# Shaping a nanobody against an N-acetyltransferase

The site on this N-acetyltransferase, from the Terrabacteria group, mixes greasy side chains with lysines and exposed backbone. A binder has to cover the hydrophobic surface without leaving polar groups cut off from both water and bonding partners. Every structure and binding effect here is a computational judgment of a predicted interface, not a measurement.

Target sequence: MEIKRGKGKFYIGESEQDFIAHITFKNGGNNVIIVDHTFVDPSLRGQGIAAKLMKKVVDMAREENLKVVPVCSYAVTAFKRNKDYQDVLLNK

Starting nanobody: QVQLVESGGGMVQPGGSLRLSCAASGFTAGSLSDSWVRRAPGKGPEWVSDIYPDYDYTWYADSVKGRFTISRDNAKNTLYLQMNSLKPEDTALYYCARRDGDPDGNKVHWGQGTQVTVSS

The predicted pose of the binder on its target:
């Protein structure tokens, strides 16, 4: 399953509008992104798909020198559990 | 029972100002984000501004940057939108929304809206 990049998202599916999983983010200004939604089709549960999507966002933040505000429940939990993600967490 | 109640809407001439309020009650969890969302006649919802309390961070749509300011009064549990330099295209029904910190899901609560009309 290939993770693709779209406008304000990473997703798995035929297109940005026809997806079975995605994680979305919006531009917060000042090199900040806000991760506001994560969806994984129930048929994909137990395969670590949400974690792979979140890692794509973190990798993008590192490459593009962005900081992350985690808002959706999955993103909040991922940042609480992963010490490796703390370099991109917005510290306020 | 959780409740969000907007107020402060009305009719104003172009270039004028209004301050919207959203009183929150009944919430036991903290807020992940508070938002102002507007729905203009014949259009879908448009997110206008967000505030993220844990990060003391605000976001604005490009159409309102520099004219609108979101703020909170935590003691009163009230969200505000200061709207300056109003234009006819700002005419809409304005809702507040709160995403709470429920660990079991993303729950967004909505108010019933307050009307803003900008007309000569």

Numbering runs sequentially along each chain, without an antibody scheme, and residues are the nanobody's unless assigned to the target. Each step mutates the template, meaning the best design so far.

## Step 1: Y52E

Problem: Does Y52E, in CDR2, damage the interface?

Solution: Yes, predicted binding suffers. Y52 rests against target I34, V69 and V71, whereas the glutamate variant cannot be placed reliably. A carboxylate is probably a poor substitute for a ring on this hydrophobic patch. The template stays.

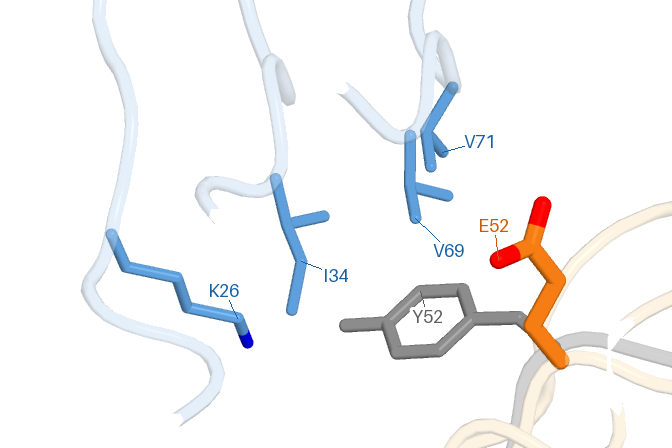
Y52E is overlaid on the template's pose near target K26, I34, V69 and V71, with the old side chain gray, the new one orange and target residues blue. These views use one predicted model apiece and draw its polar contacts as dashes; some don't hold up in repeat predictions, and the text doesn't count them.

## Step 2: R99K and N106D

Problem: Do R99K and N106D, both in CDR3, strengthen or weaken the complex?

Solution: They strengthen it in the model, and this variant becomes the template. R99 lies against target V71, while K99 hydrogen-bonds to the backbone of target D36 and V71. N106 only leans on target S73, but D106 bonds to its side chain and backbone and also touches target C72. Elsewhere, W59 leaves target I34. A carboxylate is well suited to accepting bonds from serine, though this step cannot divide the credit.

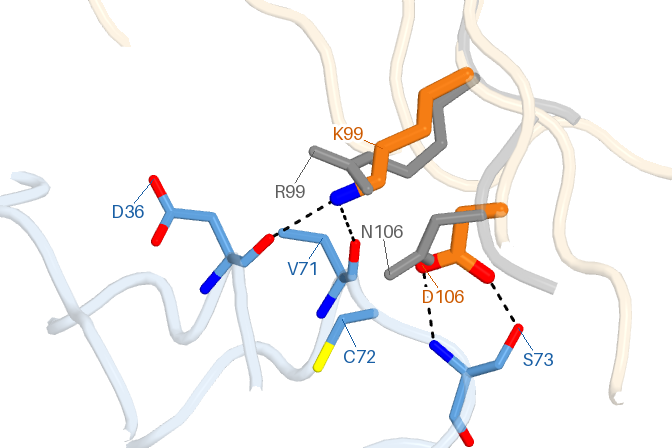
N106D and R99K appear with target D36, V71, C72 and S73.

## Step 3: W59N and K99W

Problem: Will the target be bound less tightly after W59N in CDR2 and K99W in CDR3?

Solution: Yes, far less tightly by prediction, so neither is kept. In the template, W59 bonds to the backbone of target N27 and covers target G28, while K99 makes its backbone bonds. The variant has no dependable pose. Removing one large ring may cost packing, and adding the other may cause crowding.

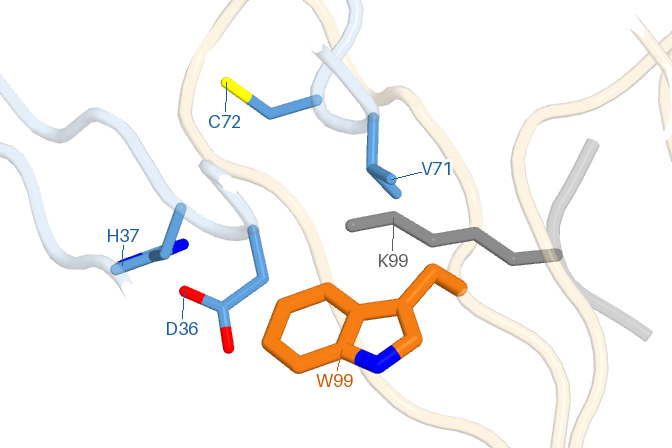
K99W is shown beside target D36, H37, V71 and C72.

## Step 4: Y57N and D102E

Problem: Do Y57N in CDR2 and D102E in CDR3 damage binding?

Solution: They do; computed binding suffers and the template stands. N57 keeps a bond to the backbone of target G28 but loses tyrosine's bond to target G29 and its packing on target G28, V32, I34 and L90. E102 drops the bond from D102's backbone to target S73. Although L32 gains target V76, W59 and K99 lose contacts, so the cost may be spread widely.

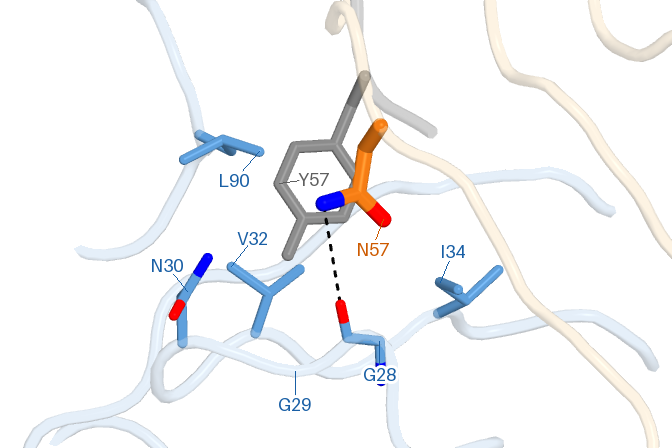
Y57N is drawn with target G28, G29, V32, I34 and L90.

## Step 5: L32F and T58Q

Problem: If the template acquires L32F in CDR1 and T58Q in CDR2, which way does binding move?

Solution: Sharply downward, the model predicts, and both are discarded. L32 sits on target V71 and C72, while T58 only grazes target G28. No convincing arrangement emerges for the variant. Phenylalanine may be too bulky for leucine's place, but T58Q could also contribute.

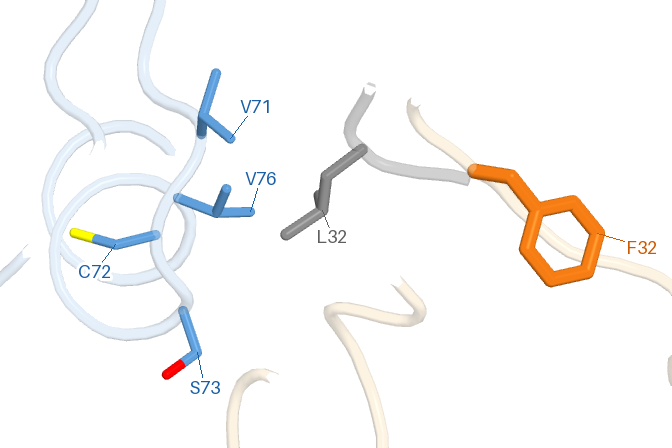
L32F appears near target V71, C72, S73 and V76.

## Step 6: D56Q and D106Y

Problem: Is the interface harmed by D56Q in CDR2 and D106Y in CDR3?

Solution: Yes, predicted binding suffers badly, leaving the template unchanged. D56 has no lasting target contact, whereas D106 hydrogen-bonds to target S73. Replacing that compact acceptor with a large ring is the likelier cause, although the variant's placement is too uncertain to confirm it.

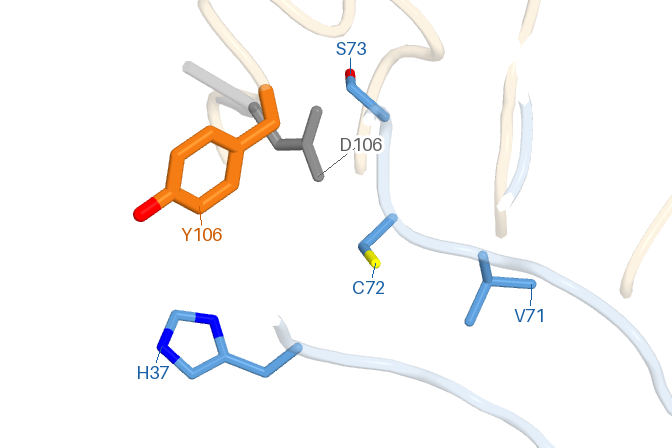
D106Y is overlaid on the template's pose beside target H37, V71, C72 and S73.

## Step 7: L32Y and Y57V

Problem: Do L32Y and Y57V make the complex stronger or weaker?

Solution: Weaker, as modelled, so the pair is dropped. Y32 gives up leucine's hold on target V71 and C72. V57 retains only target I34 from tyrosine's broad footprint, and its side chain cannot hydrogen-bond. Y52, Y55 and W59 also shed contacts. Either mutation could be responsible.

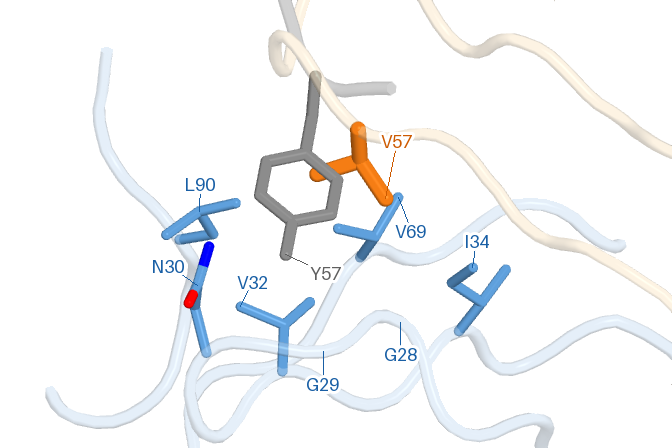
Y57V is shown with target G28, G29, V32, I34 and L90.

## Step 8: Y57V and D102L

Problem: Is the target held less tightly after Y57V and D102L?

Solution: No, more tightly by prediction, and both enter the template. The contacts do not explain the gain: V57 again touches only target I34, L102 finds no steady partner, W59 loses target N27 and G28, and K99 loses its bond to target D36. Since valine is acceptable here, suspicion for the previous step falls on L32Y.

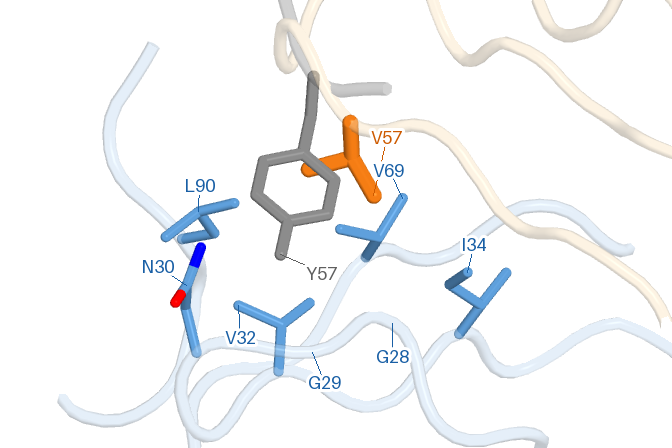
Y57V appears among target G28, V32, I34, V69 and L90.

## Step 9: S33R and D104E

Problem: Do S33R in CDR1 and D104E in CDR3 impair binding?

Solution: They don't; computed binding is about the same, and the template stays. Serine and arginine at position 33 both just brush target V71, and neither acid at 104 engages the target. Such marginal involvement may be why longer side chains are tolerated.

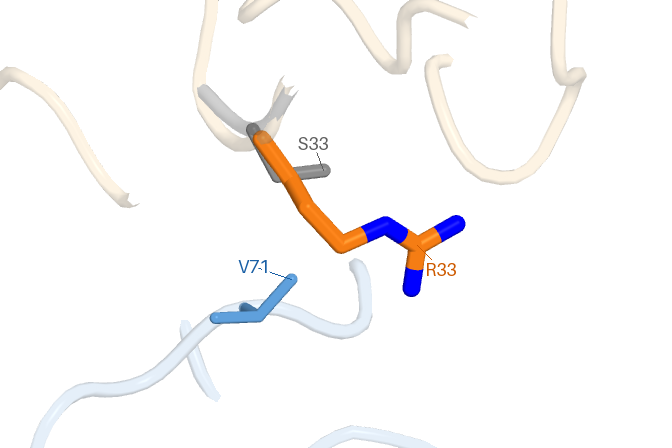
S33R is drawn next to target V71.

## Step 10: K99R

Problem: Suppose the template acquires K99R: where does binding go?

Solution: Probably nowhere; the prediction stays flat and K99 is retained. In this template, either long, flexible cation lies against target V71, though with arginine L32 loses its own contact there. This neutral reversal suggests that N106D supplies the gain in step 2, with the caution that the template has since changed.

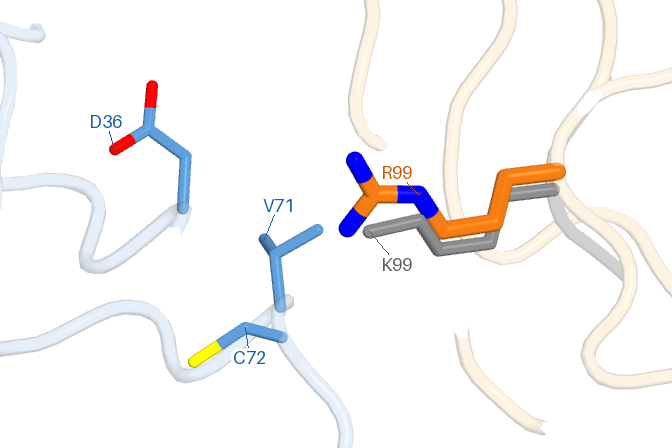
K99R is shown with target D36, V71 and C72.

## Step 11: K99Y and D106F

Problem: Do K99Y and D106F damage the interface?

Solution: Yes, binding is expected to suffer greatly, and neither is adopted. K99 meets target V71 and D106 bonds to target S73, but the variant has no trustworthy pose. Phenylalanine cannot replace aspartate's hydrogen bonds, and two new rings may crowd this target loop.

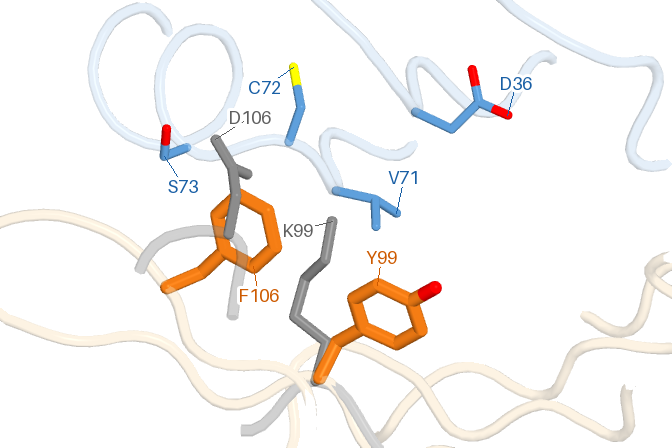
D106F and K99Y are overlaid on the template's pose near target D36, V71, C72 and S73.

## Step 12: Y52V

Problem: Does Y52V strengthen or weaken the complex?

Solution: It greatly weakens the modelled complex, so Y52 stays. Valine still meets target V69 and V71, but loses target I34 and the hydrogen bond that tyrosine makes to target K26 in this template. K99 trades packing for backbone bonds without rescuing the result. Together with Y52E, this suggests that the position needs reach as well as hydrophobic surface.

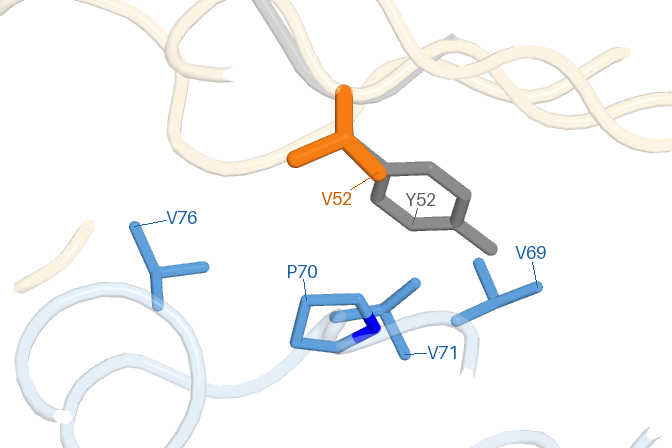
Y52V appears by target V69, P70, V71 and V76, with the template overlaid on the variant's pose.

## Step 13: G101Y

Problem: Will the target be bound less tightly after G101Y in CDR3?

Solution: No, more tightly according to the model, and Y101 joins the template. Neither glycine nor tyrosine holds a steady target contact, and K99 stops packing against target V71, so the contacts offer no explanation. Replacing a flexible glycine might steady the loop, but that is conjecture.

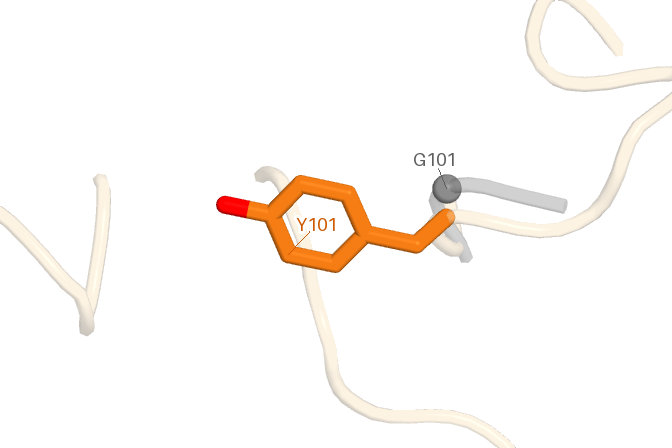
G101Y is shown with no target residue near enough to draw.

## Step 14: Y55E

Problem: Does Y55E, in CDR2, hurt binding?

Solution: It does; predicted binding falls steeply and the template is kept. Y55 covers target V69, P70 and L90, and the variant cannot be positioned with confidence. These nonpolar residues probably offer glutamate nothing in return for the water it must shed.

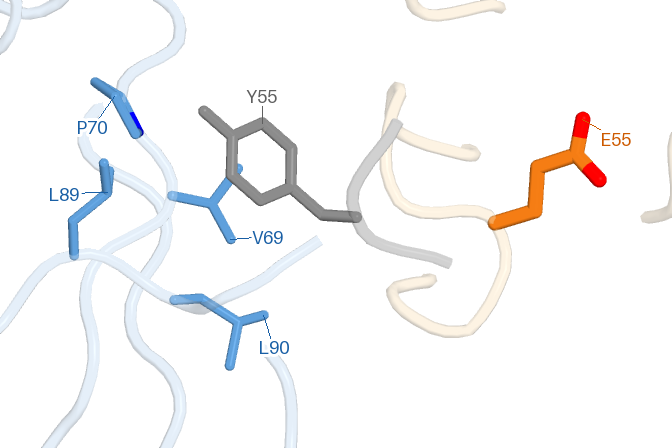
Y55E is overlaid on the template's pose beside target V69, P70, L89 and L90.

## Step 15: Y55G and K99W

Problem: With Y55G and K99W added, which direction would binding move?

Solution: Far downward, by prediction, so both are rejected. Glycine removes the ring covering target V69, P70 and L90, while tryptophan replaces a lysine that now only skims target V71 and C72. The resulting pose is uncertain; lost packing, added bulk or both could be at fault.

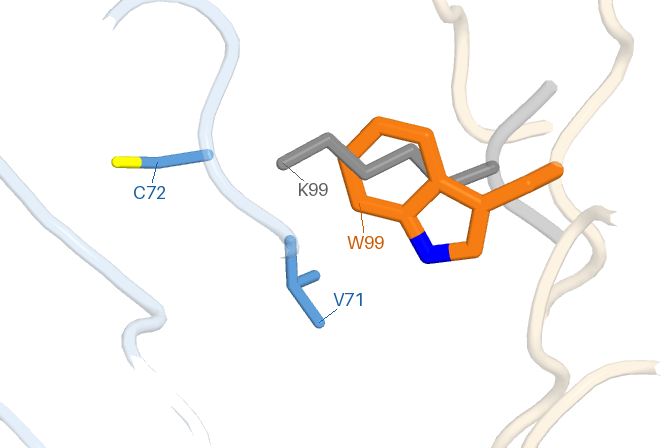
K99W is overlaid on the template's pose near target V71 and C72.

## Step 16: L32Y and Y55A

Problem: Do L32Y and Y55A harm the interface?

Solution: Yes, computed binding suffers heavily, and the template stands. L32 now nestles against target V71 and V76, and Y55 against the patch around target P70. The variant settles into no reliable pose. Alanine is probably too short for one site, and tyrosine may be too large for the other.

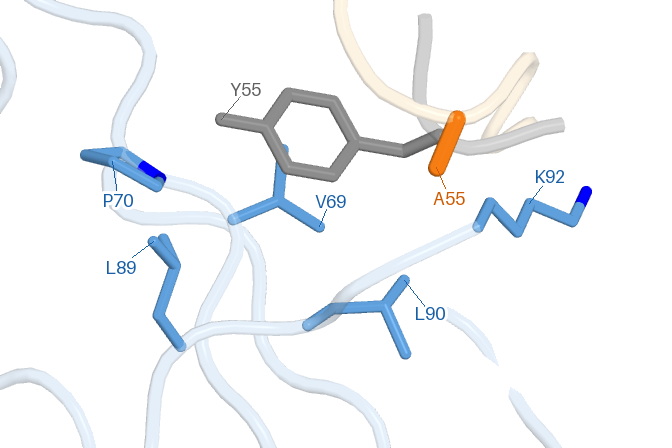
Y55A is drawn with target V69, P70, L89, L90 and K92.

## Step 17: Y55L

Problem: Does Y55L leave the complex stronger or weaker?

Solution: Much weaker in the prediction, so Y55 remains. Leucine is hydrophobic, yet this variant also lacks a credible pose. Greasiness alone seems insufficient: target V69, P70 and L90 may favor a flat aromatic face, a common partner for proline.

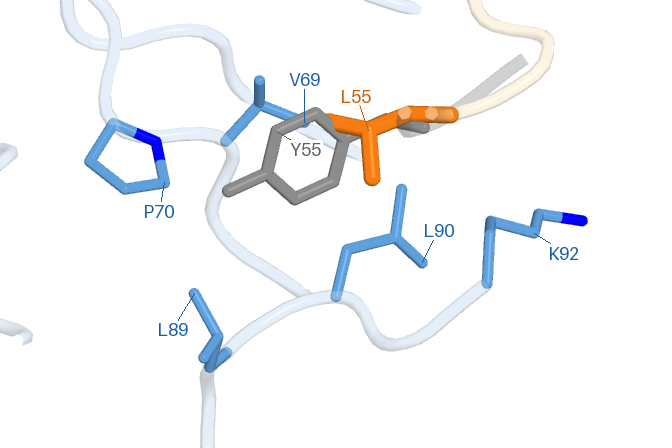
Y55L appears beside target V69, P70, L89, L90 and K92.

## Step 18: L32Y and D54E

Problem: Is the target held less tightly after L32Y in CDR1 and D54E in CDR2?

Solution: Yes, far less tightly as modelled, and neither is carried forward. The longer E54 forms a salt bridge with target K92, which D54 hardly reaches, and Y55 and Y101 gain contacts. However, Y32 loses target V71 and V76, Y52 loses its bond to target K26 and its packing on target V69, and D106 loses its bond to the backbone of target S73. A new salt bridge apparently cannot offset this wider disruption.

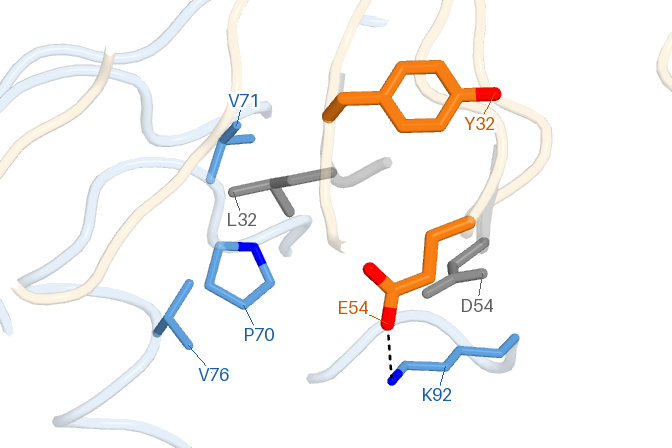
L32Y and D54E are shown with target P70, V71, V76 and K92.

## Step 19: L32I and V57G

Problem: If the template takes on L32I and V57G, which way does binding move?

Solution: Steeply downward, the model predicts, and the template is unchanged. Glycine removes the side chain resting on target I34 and may loosen CDR2. Isoleucine branches closer to the backbone than leucine and may fit target V71 and V76 poorly. The variant has no dependable pose, and the two effects cannot be separated.

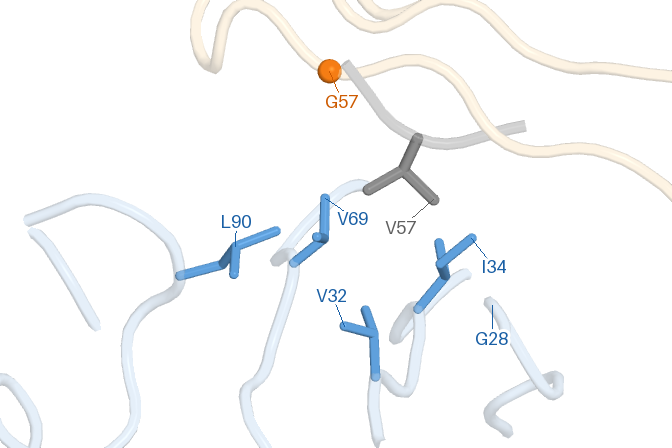
V57G is drawn with target G28, V32, I34, V69 and L90.

## The design with Y57V, R99K, G101Y, D102L and N106D

The best design overall is the template from step 13. Its interface is modelled with confidence, and its predicted binding is far better than that of the starting nanobody.

Final sequence: QVQLVESGGGMVQPGGSLRLSCAASGFTAGSLSDSWVRRAPGKGPEWVSDIYPDYDVTWYADSVKGRFTISRDNAKNTLYLQMNSLKPEDTALYYCARKDYLPDGDKVHWGQGTQVTVSS

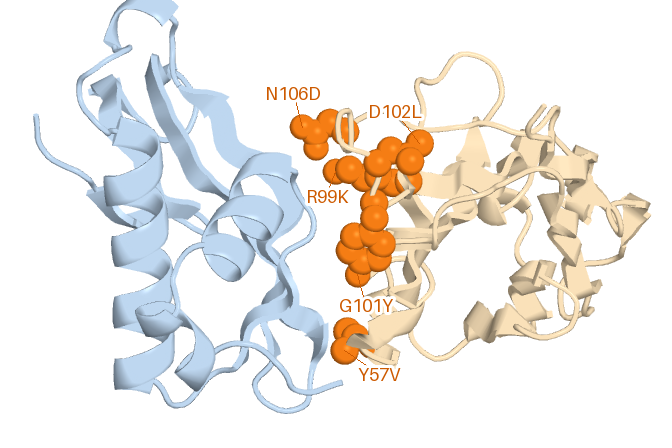
The whole final complex shows the target in pale blue and the binder in pale orange, with side chains that differ from the start as orange spheres.

## What this target wants

The predictions favor two CDR2 tyrosines on the hydrophobic surface. Y52 spans target I34, V69 and V71 and bonds to target K26, while Y55 covers target V69, P70 and L90. Single mutations support both, since acidic and aliphatic replacements lower predicted binding.

Around them, the favored design places L32 on target V71 and V76, and V57 on target I34. Target K26 receives a salt bridge from D50 and packing from W59. In CDR3, the small acid D106 supplies hydrogen bonds to target S73, and position 99 accepts lysine or arginine. Y101 is favored, as is L102 together with V57, for reasons the contacts do not reveal.

The predictions argue against aromatic rings at 32, 99 and 106, and against glycine or asparagine at 57, although these warnings all come from paired mutations. Above all, they favor keeping the rings of Y52 and Y55 seated on the target.